# Side-chain substitutions in a minibinder against a clostridial acylphosphatase

The binder covers a surface of acylphosphatase from Clostridia made up of a glycine-rich loop, the helix that follows it with exposed tyrosines and arginines, and a neighbouring loop bearing a proline and a phenylalanine. An 89-residue minibinder, it meets this surface mainly with its β-strands.

Target sequence: MKIRKKLVFYGEVQGVGFRYRAYYIAQSLDLAGWVYNRWDGNVEMEVEGEQTAITSLIARLKTAPFLRIDRVEQEEIPVKNESGFRVMD

Starting binder sequence: MLEKYKKAREKAEEFLRKVFPDVKDLKLLFFEPEYKPEKDAFFFAFKVNGRLVVFIKIRKGEVVGADIILPDGSWVLIDPNGEVIKENQ

Folding the sequences together gives this model.
Amino acid sequence: MKIRKKLVFYGEVQGVGFRYRAYYIAQSLDLAGWVYNRWDGNVEMEVEGEQTAITSLIARLKTAPFLRIDRVEQEEIPVKNESGFRVMD
Amino acid sequence: MLEKYKKAREKAEEFLRKVFPDVKDLKLLFFEPEYKPEKDAFFFAFKVNGRLVVFIKIRKGEVVGADIILPDGSWVLIDPNGEVIKENQ
Repeated sequence: MKIRKKLVFYGEVQGVGFRYRAYYIAQSLDLAGWVYNRWDGNVEMEVEGEQTAITSLIARLKTAPFLRIDRVEQEEIPVKNESGFRVMD
Repeated sequence: MLEKYKKAREKAEEFLRKVFPDVKDLKLLFFEPEYKPEKDAFFFAFKVNGRLVVFIKIRKGEVVGADIILPDGSWVLIDPNGEVIKENQ
């Protein structure tokens, strides 16, 4: 079943390759959405696809080298039926 | 700033040619400078021989470390000498 989530990642998450790693993993899991560096130093993401794939993306990011995720805020939002995952500036 | 980027990229490519056997092709996929310029740090992602994606962190002109993302989505952390430190299962 397809769902969409808005995520906010807190911690040492900017300047550490987070956005590209998220993009790479999301593509490998066939997830759609986007990732964006917020002005406050945190990373915002919308991600759409299978629930198990979204759970895997978050888990892989939490264990990735060079970054530290202190907290992840999650909110389910309506699906948009988008394709592809992109890094936003 | 441009000079620091060029030196850091050269170090990342030098590291890849030193650590991986038979490097025939290196493609820069992504780079991200550290938000605080006094850190003098860069993160690079390269595709090696069209197959492996390697994430490399450079700080003050030196390789701090790197990780290889394997086709199954797992990763291997390697030190500046190319020795395996840790593996994600």

All structures and outcomes here are computed predictions, plausible but untested by experiment. Each step makes several substitutions in the working design, the best binder up to that point.

## 1. F30V, E32L, E34D and F43I

The binder's Glu32 forms a salt bridge with target Arg19 and hydrogen bonds to the backbone of Gly15 and Gly17. Binder Phe30 rests on target Tyr20, Glu34 grazes target Gly15, and Phe43 covers target Val16, Gly17 and Phe66.

The variant is predicted to bind far worse and cannot be placed reliably. Leucine can reproduce none of the glutamate's polar bonds, a plausible cause, though not an isolated one.

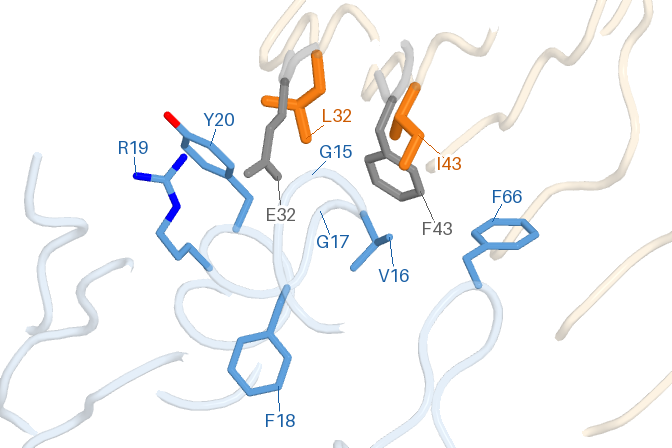
E32L and F43I near target Gly15, Val16, Gly17 and Arg19, with old side chains gray, new ones orange and target residues blue. The close-ups each come from a single predicted structure, whose polar contacts are dashed; the text follows the consensus of the predictions, so the two can differ.

## 2. F43N, D72M, G73T and L77F

Binder Phe43 lies over the target's glycine-rich loop and Leu77 against target Pro65 and Phe66, while Asp72 and Gly73 skim target Arg60.

The result is a predicted loss. Asn43 hydrogen bonds to the backbone of target Gly15 but gives up Gly17 and Phe66, whereas Phe77 keeps the leucine's partners. The new bond may not repay the lost aromatic surface.

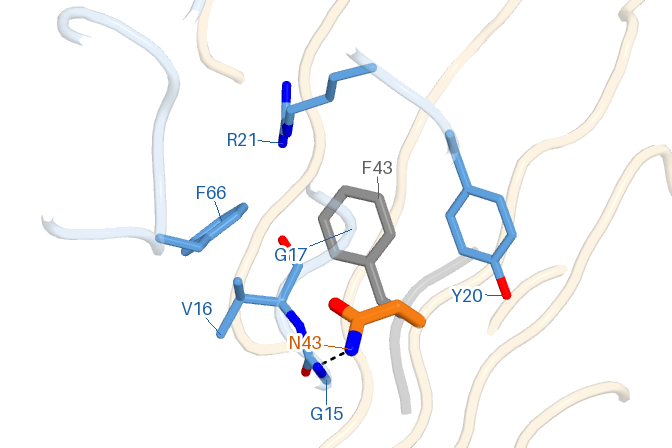
F43N beside target Gly15, Val16, Gly17 and Phe66.

## 3. E34R and D67F

The binder's Asp67 pairs with target Arg21 and touches Pro65; its Glu34 only brushes target Gly15.

These substitutions are predicted to weaken binding. Phe67 lies against target Arg21, Pro65 and Phe66, and Arg34 finds no stable partner. Leaving the target's arginine without this polar partner probably costs more than the ring returns.

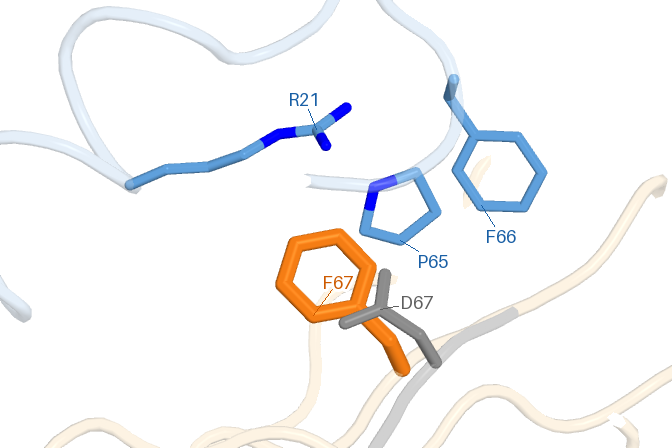
D67F with target Arg21, Pro65 and Phe66.

## 4. F30A and L77K

Binder Phe30 sits on target Tyr20, and Leu77 on target Pro65 and Phe66.

The predicted gain is large, and this variant becomes the working design. Ala30 still meets target Tyr20, and Lys77 retains target Pro65. Nearby, binder Leu29 and Ala45 leave Tyr20 while Phe43 reaches it, and binder Phe55 gains target Tyr24. A smaller residue at position 30 may let the sheet settle differently against the helix, although neither substitution is tested alone.

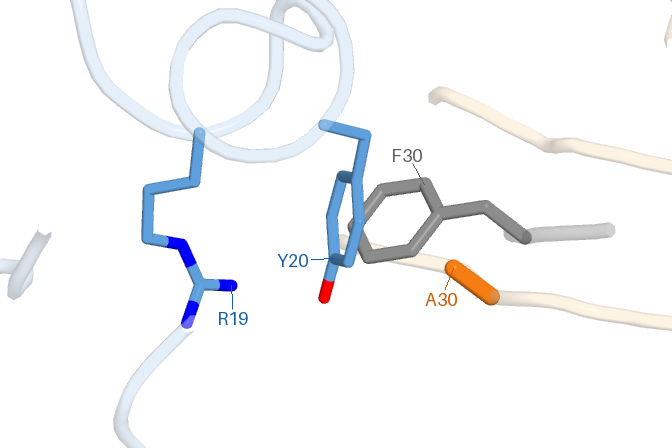
F30A next to target Arg19 and Tyr20.

## 5. E34G and W75S

In the new working design, Trp75 spans target Arg21, Ile25, Arg60, Ala64 and Pro65, and Glu34 contacts target Gly15 and Val16.

Binding is predicted to weaken greatly. Ser75 makes no lasting contact and Gly34 hardly reaches the target, while binder Tyr35 loses target Trp39 and Asp40. Removing the broad indole, which bridges separate parts of the surface, is a likely contributor.

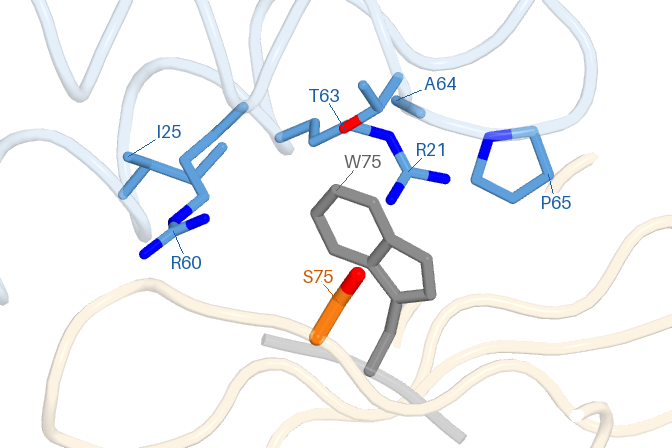
W75S among target Arg21, Ile25, Arg60, Ala64 and Pro65.

## 6. A30F and Y35M

Binder Ala30 touches target Tyr20. Binder Tyr35 lies along target Gln14, Asp40 and Gly41 and hydrogen bonds to the backbone of Trp39.

This pair is predicted to bind worse. Met35 keeps only target Gln14, and with Phe30 restored, target Tyr20 again meets binder Leu29 instead of Phe43. Either the reverted packing or the missing hydrogen bond could be responsible.

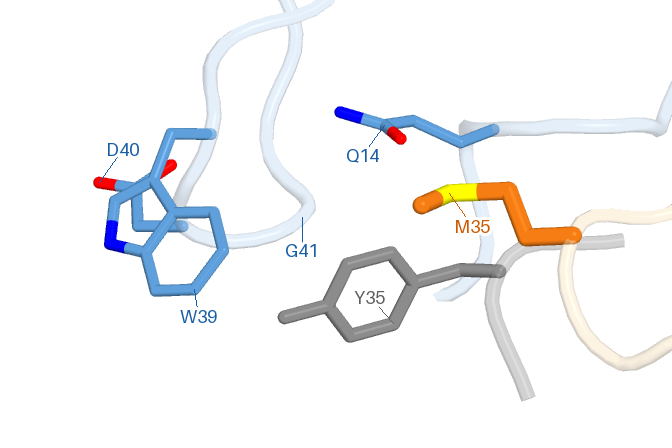
Y35M beside target Gln14, Trp39, Asp40 and Gly41.

## 7. A30S and F43Y

The binder's Ala30 and Phe43 share target Tyr20, and Phe43 also covers target Val16 and Gly17. Each substitution adds a hydroxyl.

A large predicted loss follows. Ser30 stays on Tyr20, but Tyr43 now contacts target Gly15, Val16 and Phe66. Hydroxyls are costly to bury without a partner, which may explain why such small additions fit poorly.

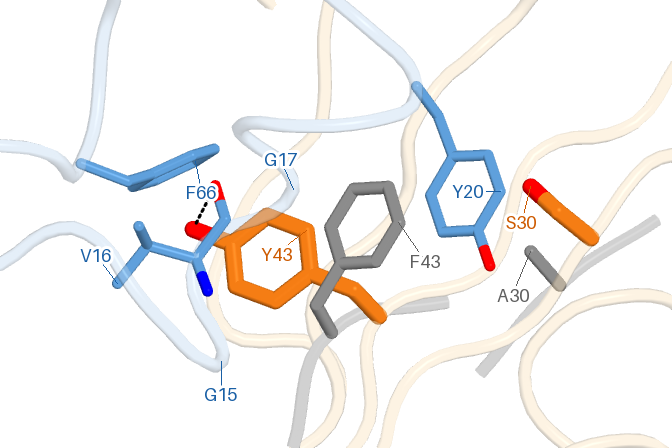
F43Y and A30S with target Gly15, Val16, Tyr20 and Phe66.

## 8. F43Y, A66M, G73V and S74F

Binder Phe43 starts on target Val16, Gly17 and Tyr20, and Ala66 grazes target Phe66. The backbone of binder Gly73 hydrogen bonds to target Arg60, which Ser74 just reaches.

The variant is predicted to bind much worse. Tyr43 again leaves target Tyr20, Val73 lacks the backbone bond, and Met66 and Phe74 add little contact. The recurrence casts suspicion on Tyr43 without isolating it.

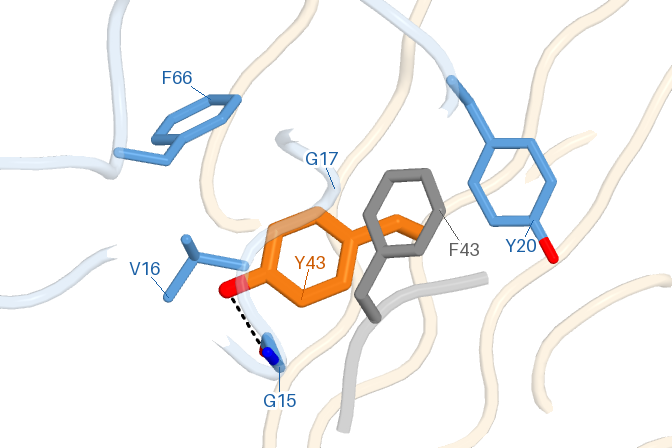
F43Y against target Gly15, Val16, Gly17, Tyr20 and Phe66.

## 9. L29Y, E32M, F55L and D72E

Binder Glu32 bonds to target Gly15, Arg19 and Asn37, while Phe55 lies across target Tyr20, Arg21 and Tyr24. Binder Leu29 skims that last tyrosine, and Asp72 makes backbone hydrogen bonds with target Ser28 and Arg60.

Together the substitutions are predicted to weaken binding sharply, and no dependable complex emerges. Losing the glutamate's polar bonds, the central ring, or both could account for this.

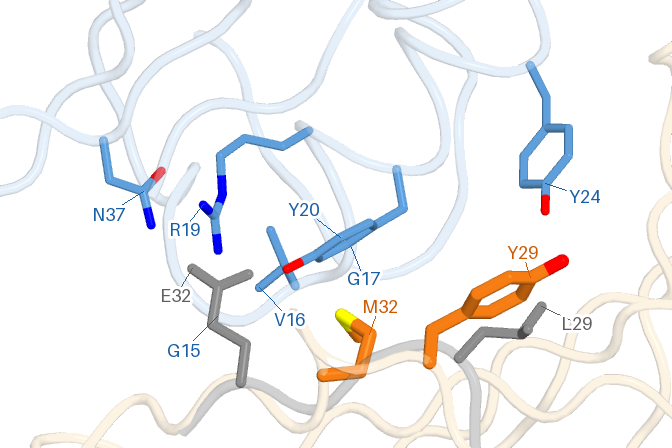
E32M and L29Y, laid onto the earlier design's pose, near target Gly15, Arg19, Tyr24 and Asn37.

## 10. A30R, G65S, D72E and K77N

Binder Ala30 contacts target Tyr20, Lys77 rests on target Pro65, and Gly65 brushes target Phe66. Binder Asp72 has its backbone bonds with target Ser28 and Arg60.

The predicted loss is large, and the binder's placement becomes uncertain. Arginine at position 30 may crowd target Tyr20 and repel Arg19, but there are no reliable contacts to confirm it.

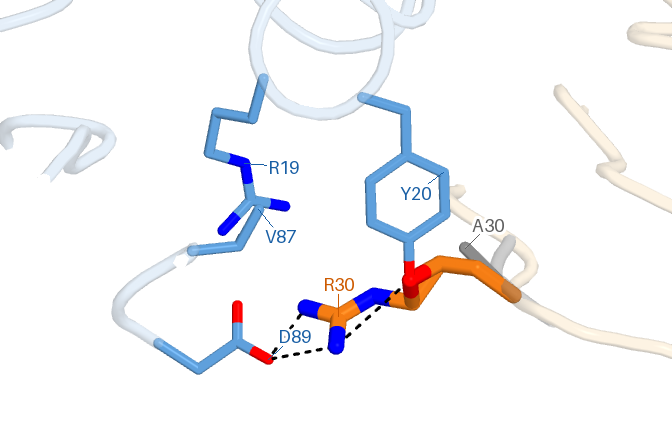
A30R near target Arg19, Tyr20, Val87 and Asp89.

## 11. F43N and G65Q

The binder's Phe43 covers target Val16, Gly17 and Tyr20, whereas its Gly65 scarcely meets target Phe66.

This design is predicted to bind far worse. Gln65 now leans on Phe66, but Asn43 only skims the glycine-rich loop, and binder Glu32 loses its hydrogen bonds to target Gly15 and Asn37. The phenyl ring may both cover the loop and help position the glutamate.

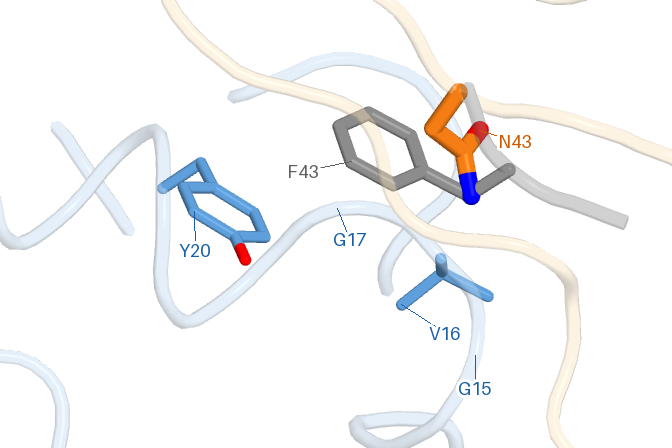
F43N beside target Gly15, Val16, Gly17 and Tyr20.

## 12. A30S and K57E

Binder Lys57 hydrogen bonds to the backbone of target Gly15 and lies against Phe66; binder Ala30 touches target Tyr20.

Predicted binding weakens severely, leaving no trustworthy arrangement of the two chains. A charged glutamate cannot donate the lysine's hydrogen bond, which may matter, although Ser30 also appears in the large loss of step 7.

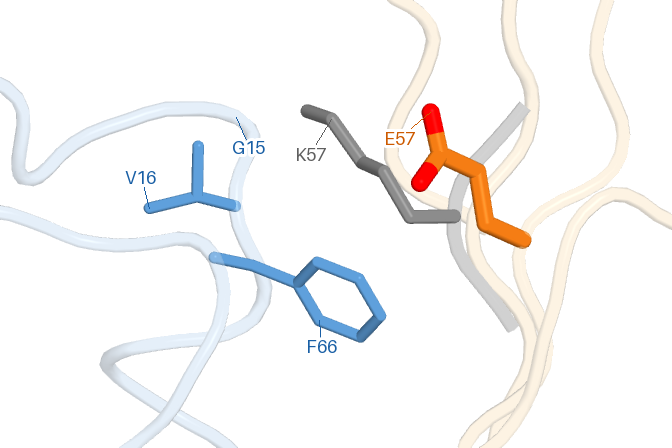
K57E with target Gly15, Val16 and Phe66.

## 13. K39N and F55D

Binder Lys39 forms a salt bridge with target Glu12, and Phe55 sits among target Tyr20, Arg21 and Tyr24.

The outcome is a large predicted loss, with no convincing placement. A short, charged aspartate probably leaves a gap between the tyrosines and is costly to bury, though removing the salt bridge may contribute.

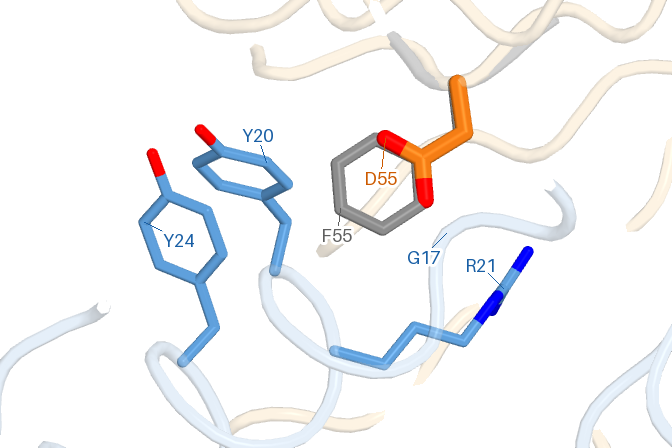
F55D among target Tyr20, Arg21 and Tyr24.

## 14. E34N, V53P, K57Y and D67S

Binder Lys57 reaches target Gly15 and Phe66, and Asp67 pairs with target Arg21 beside Pro65. Binder Glu34 touches target Gly15 and Val16, and Val53 meets target Tyr24.

The combination is predicted to strengthen binding, and all four substitutions enter the working design. Tyr57 lies against target Val16 and Phe66 and hydrogen bonds to Arg21 and the Val16 backbone. Ser67 also bonds to target Arg21, Pro53 keeps target Tyr24, and Asn34 makes only glancing contact. Tyrosine plausibly helps by linking both loops to the helix, and, unlike in step 3, the arginine retains polar partners.

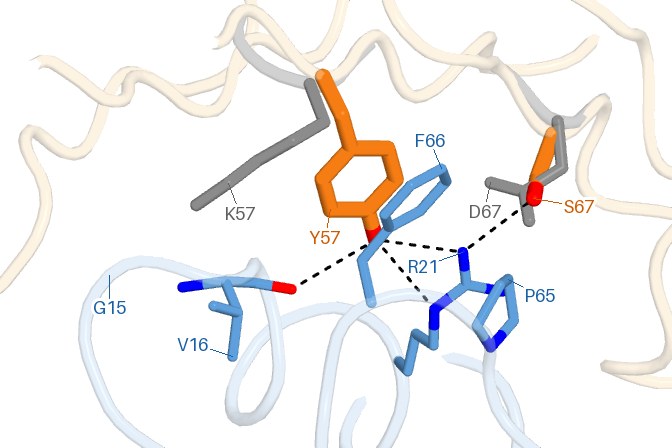
K57Y and D67S around target Val16, Arg21, Pro65 and Phe66.

## 15. Y35R and I58V

Binder Tyr35 now touches target Gln14 and Gly41 but no longer bonds to Trp39. Binder Ile58 has no persistent target contact.

The variant is predicted to bind better, and both substitutions are carried forward. Arg35 restores the hydrogen bond to the backbone of target Trp39 and stays against Gly41, perhaps because a long, flexible donor reaches more easily. Contacts reveal no role for Val58, though it may have one.

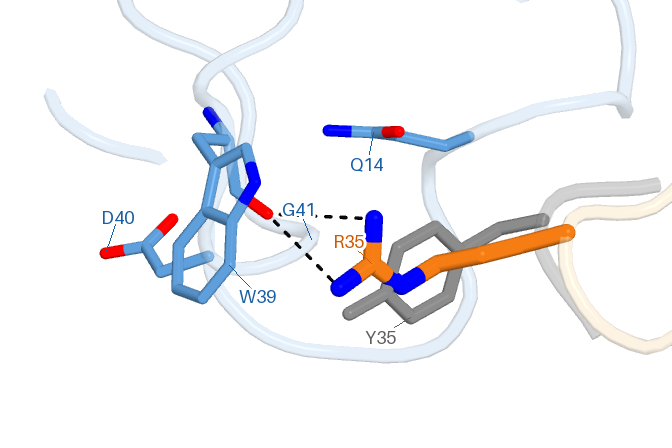
Y35R beside target Gln14, Trp39, Asp40 and Gly41.

## 16. E32L, F43L, I69S and D72N

Binder Glu32 bonds to target Gly17 and Arg19, and Phe43 covers target Val16, Gly17 and Tyr20. Binder Ile69 meets target Tyr24, while Asp72 makes backbone bonds with target Ser28 and Arg60.

A large loss is predicted, and the complex cannot be modelled with confidence. As in steps 1 and 9, this accompanies a nonpolar residue at position 32, suggesting that the carboxylate matters.

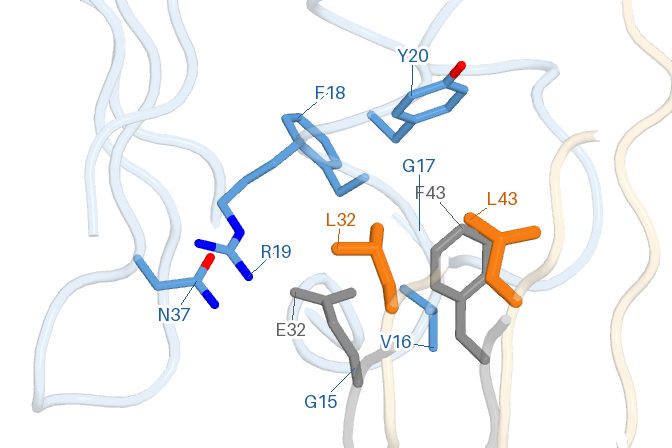
E32L and F43L near target Val16, Gly17, Arg19 and Tyr20.

## 17. F55M, Y57I, R59N and I69W

Binder Phe55 spans target Tyr20, Arg21 and Tyr24, and Tyr57 hydrogen bonds to target Val16 and Arg21. Binder Ile69 touches target Tyr24, and Arg59 grazes target Phe66.

The design is predicted to bind much worse, and it shifts on the target. Ile57 loses the hydrogen bonds, Met55 leaves target Tyr24, and Asn59 has no stable partner. Trp69 spreads over target Arg21, Tyr24 and Ile25, but its bulk may displace the sheet.

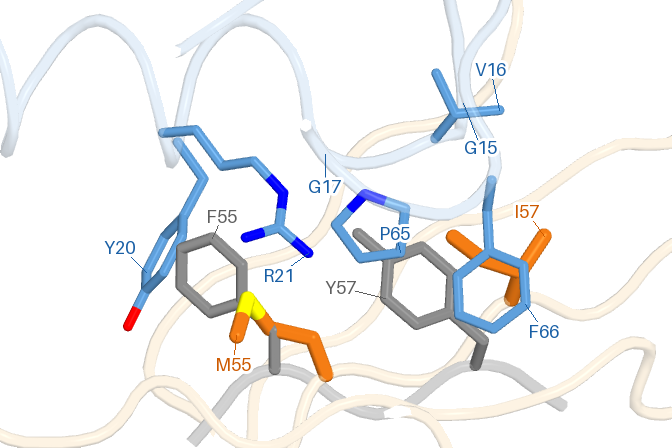
Y57I and F55M with target Val16, Tyr20, Arg21 and Phe66.

## 18. D72Y and K77A

The backbone of binder Asp72 bonds to target Ser28 and Arg60, and Lys77 rests on target Pro65.

The substitutions are predicted to weaken binding. Both new residues keep those contacts, so the local picture does not explain the loss. Farther away, binder Glu32 loses target Gly17 and Tyr20, and Val64 loses target Phe66, hinting at an indirect effect.

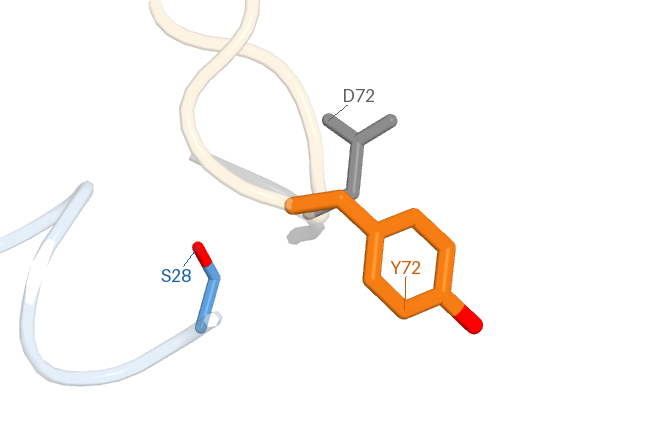
D72Y beside target Ser28.

## What the target asks of a binder

The best design is that of step 15, which carries F30A, E34N, Y35R, V53P, K57Y, I58V, D67S and L77K. It is predicted to bind far better than the starting design, with a confidently modelled interface.

Final binder sequence: MLEKYKKAREKAEEFLRKVFPDVKDLKLLAFEPNRKPEKDAFFFAFKVNGRLPVFIYVRKGEVVGASIILPDGSWVKIDPNGEVIKENQ

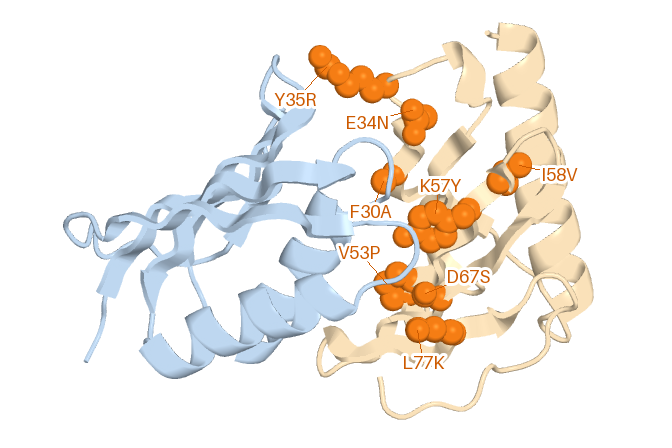
The whole final complex, with the target pale blue, the binder pale orange and side chains that differ from the start as orange spheres.

Because substitutions always come in groups, preferences at single positions remain inferences. The predictions favor an aromatic centre on the binder: Phe43 over target Val16, Gly17 and Tyr20, Phe55 across target Tyr20, Arg21 and Tyr24, and Trp75 between that helix and target Pro65. Around it they favor a small, nonpolar alanine at position 30, aliphatic residues at 53 and 69 against target Tyr24, and lysine at 77 beside target Pro65.

The favored polar groups have specific partners. Binder Glu32 engages target Arg19 and the glycine-rich backbone, the hydroxyls of Tyr57 and Ser67 bond to target Arg21, and Arg35 reaches the backbone of target Trp39. At the edge, the backbone of binder position 72 meets target Ser28 and Arg60.

The predictions disfavor a nonpolar residue at 32, bulk or polarity at 30, an acid or a purely aliphatic residue at 57, and smaller or more polar replacements for the central aromatics, apparently even tyrosine at 43. They also count against gaining nonpolar contact at the expense of the polar partners of target Arg21.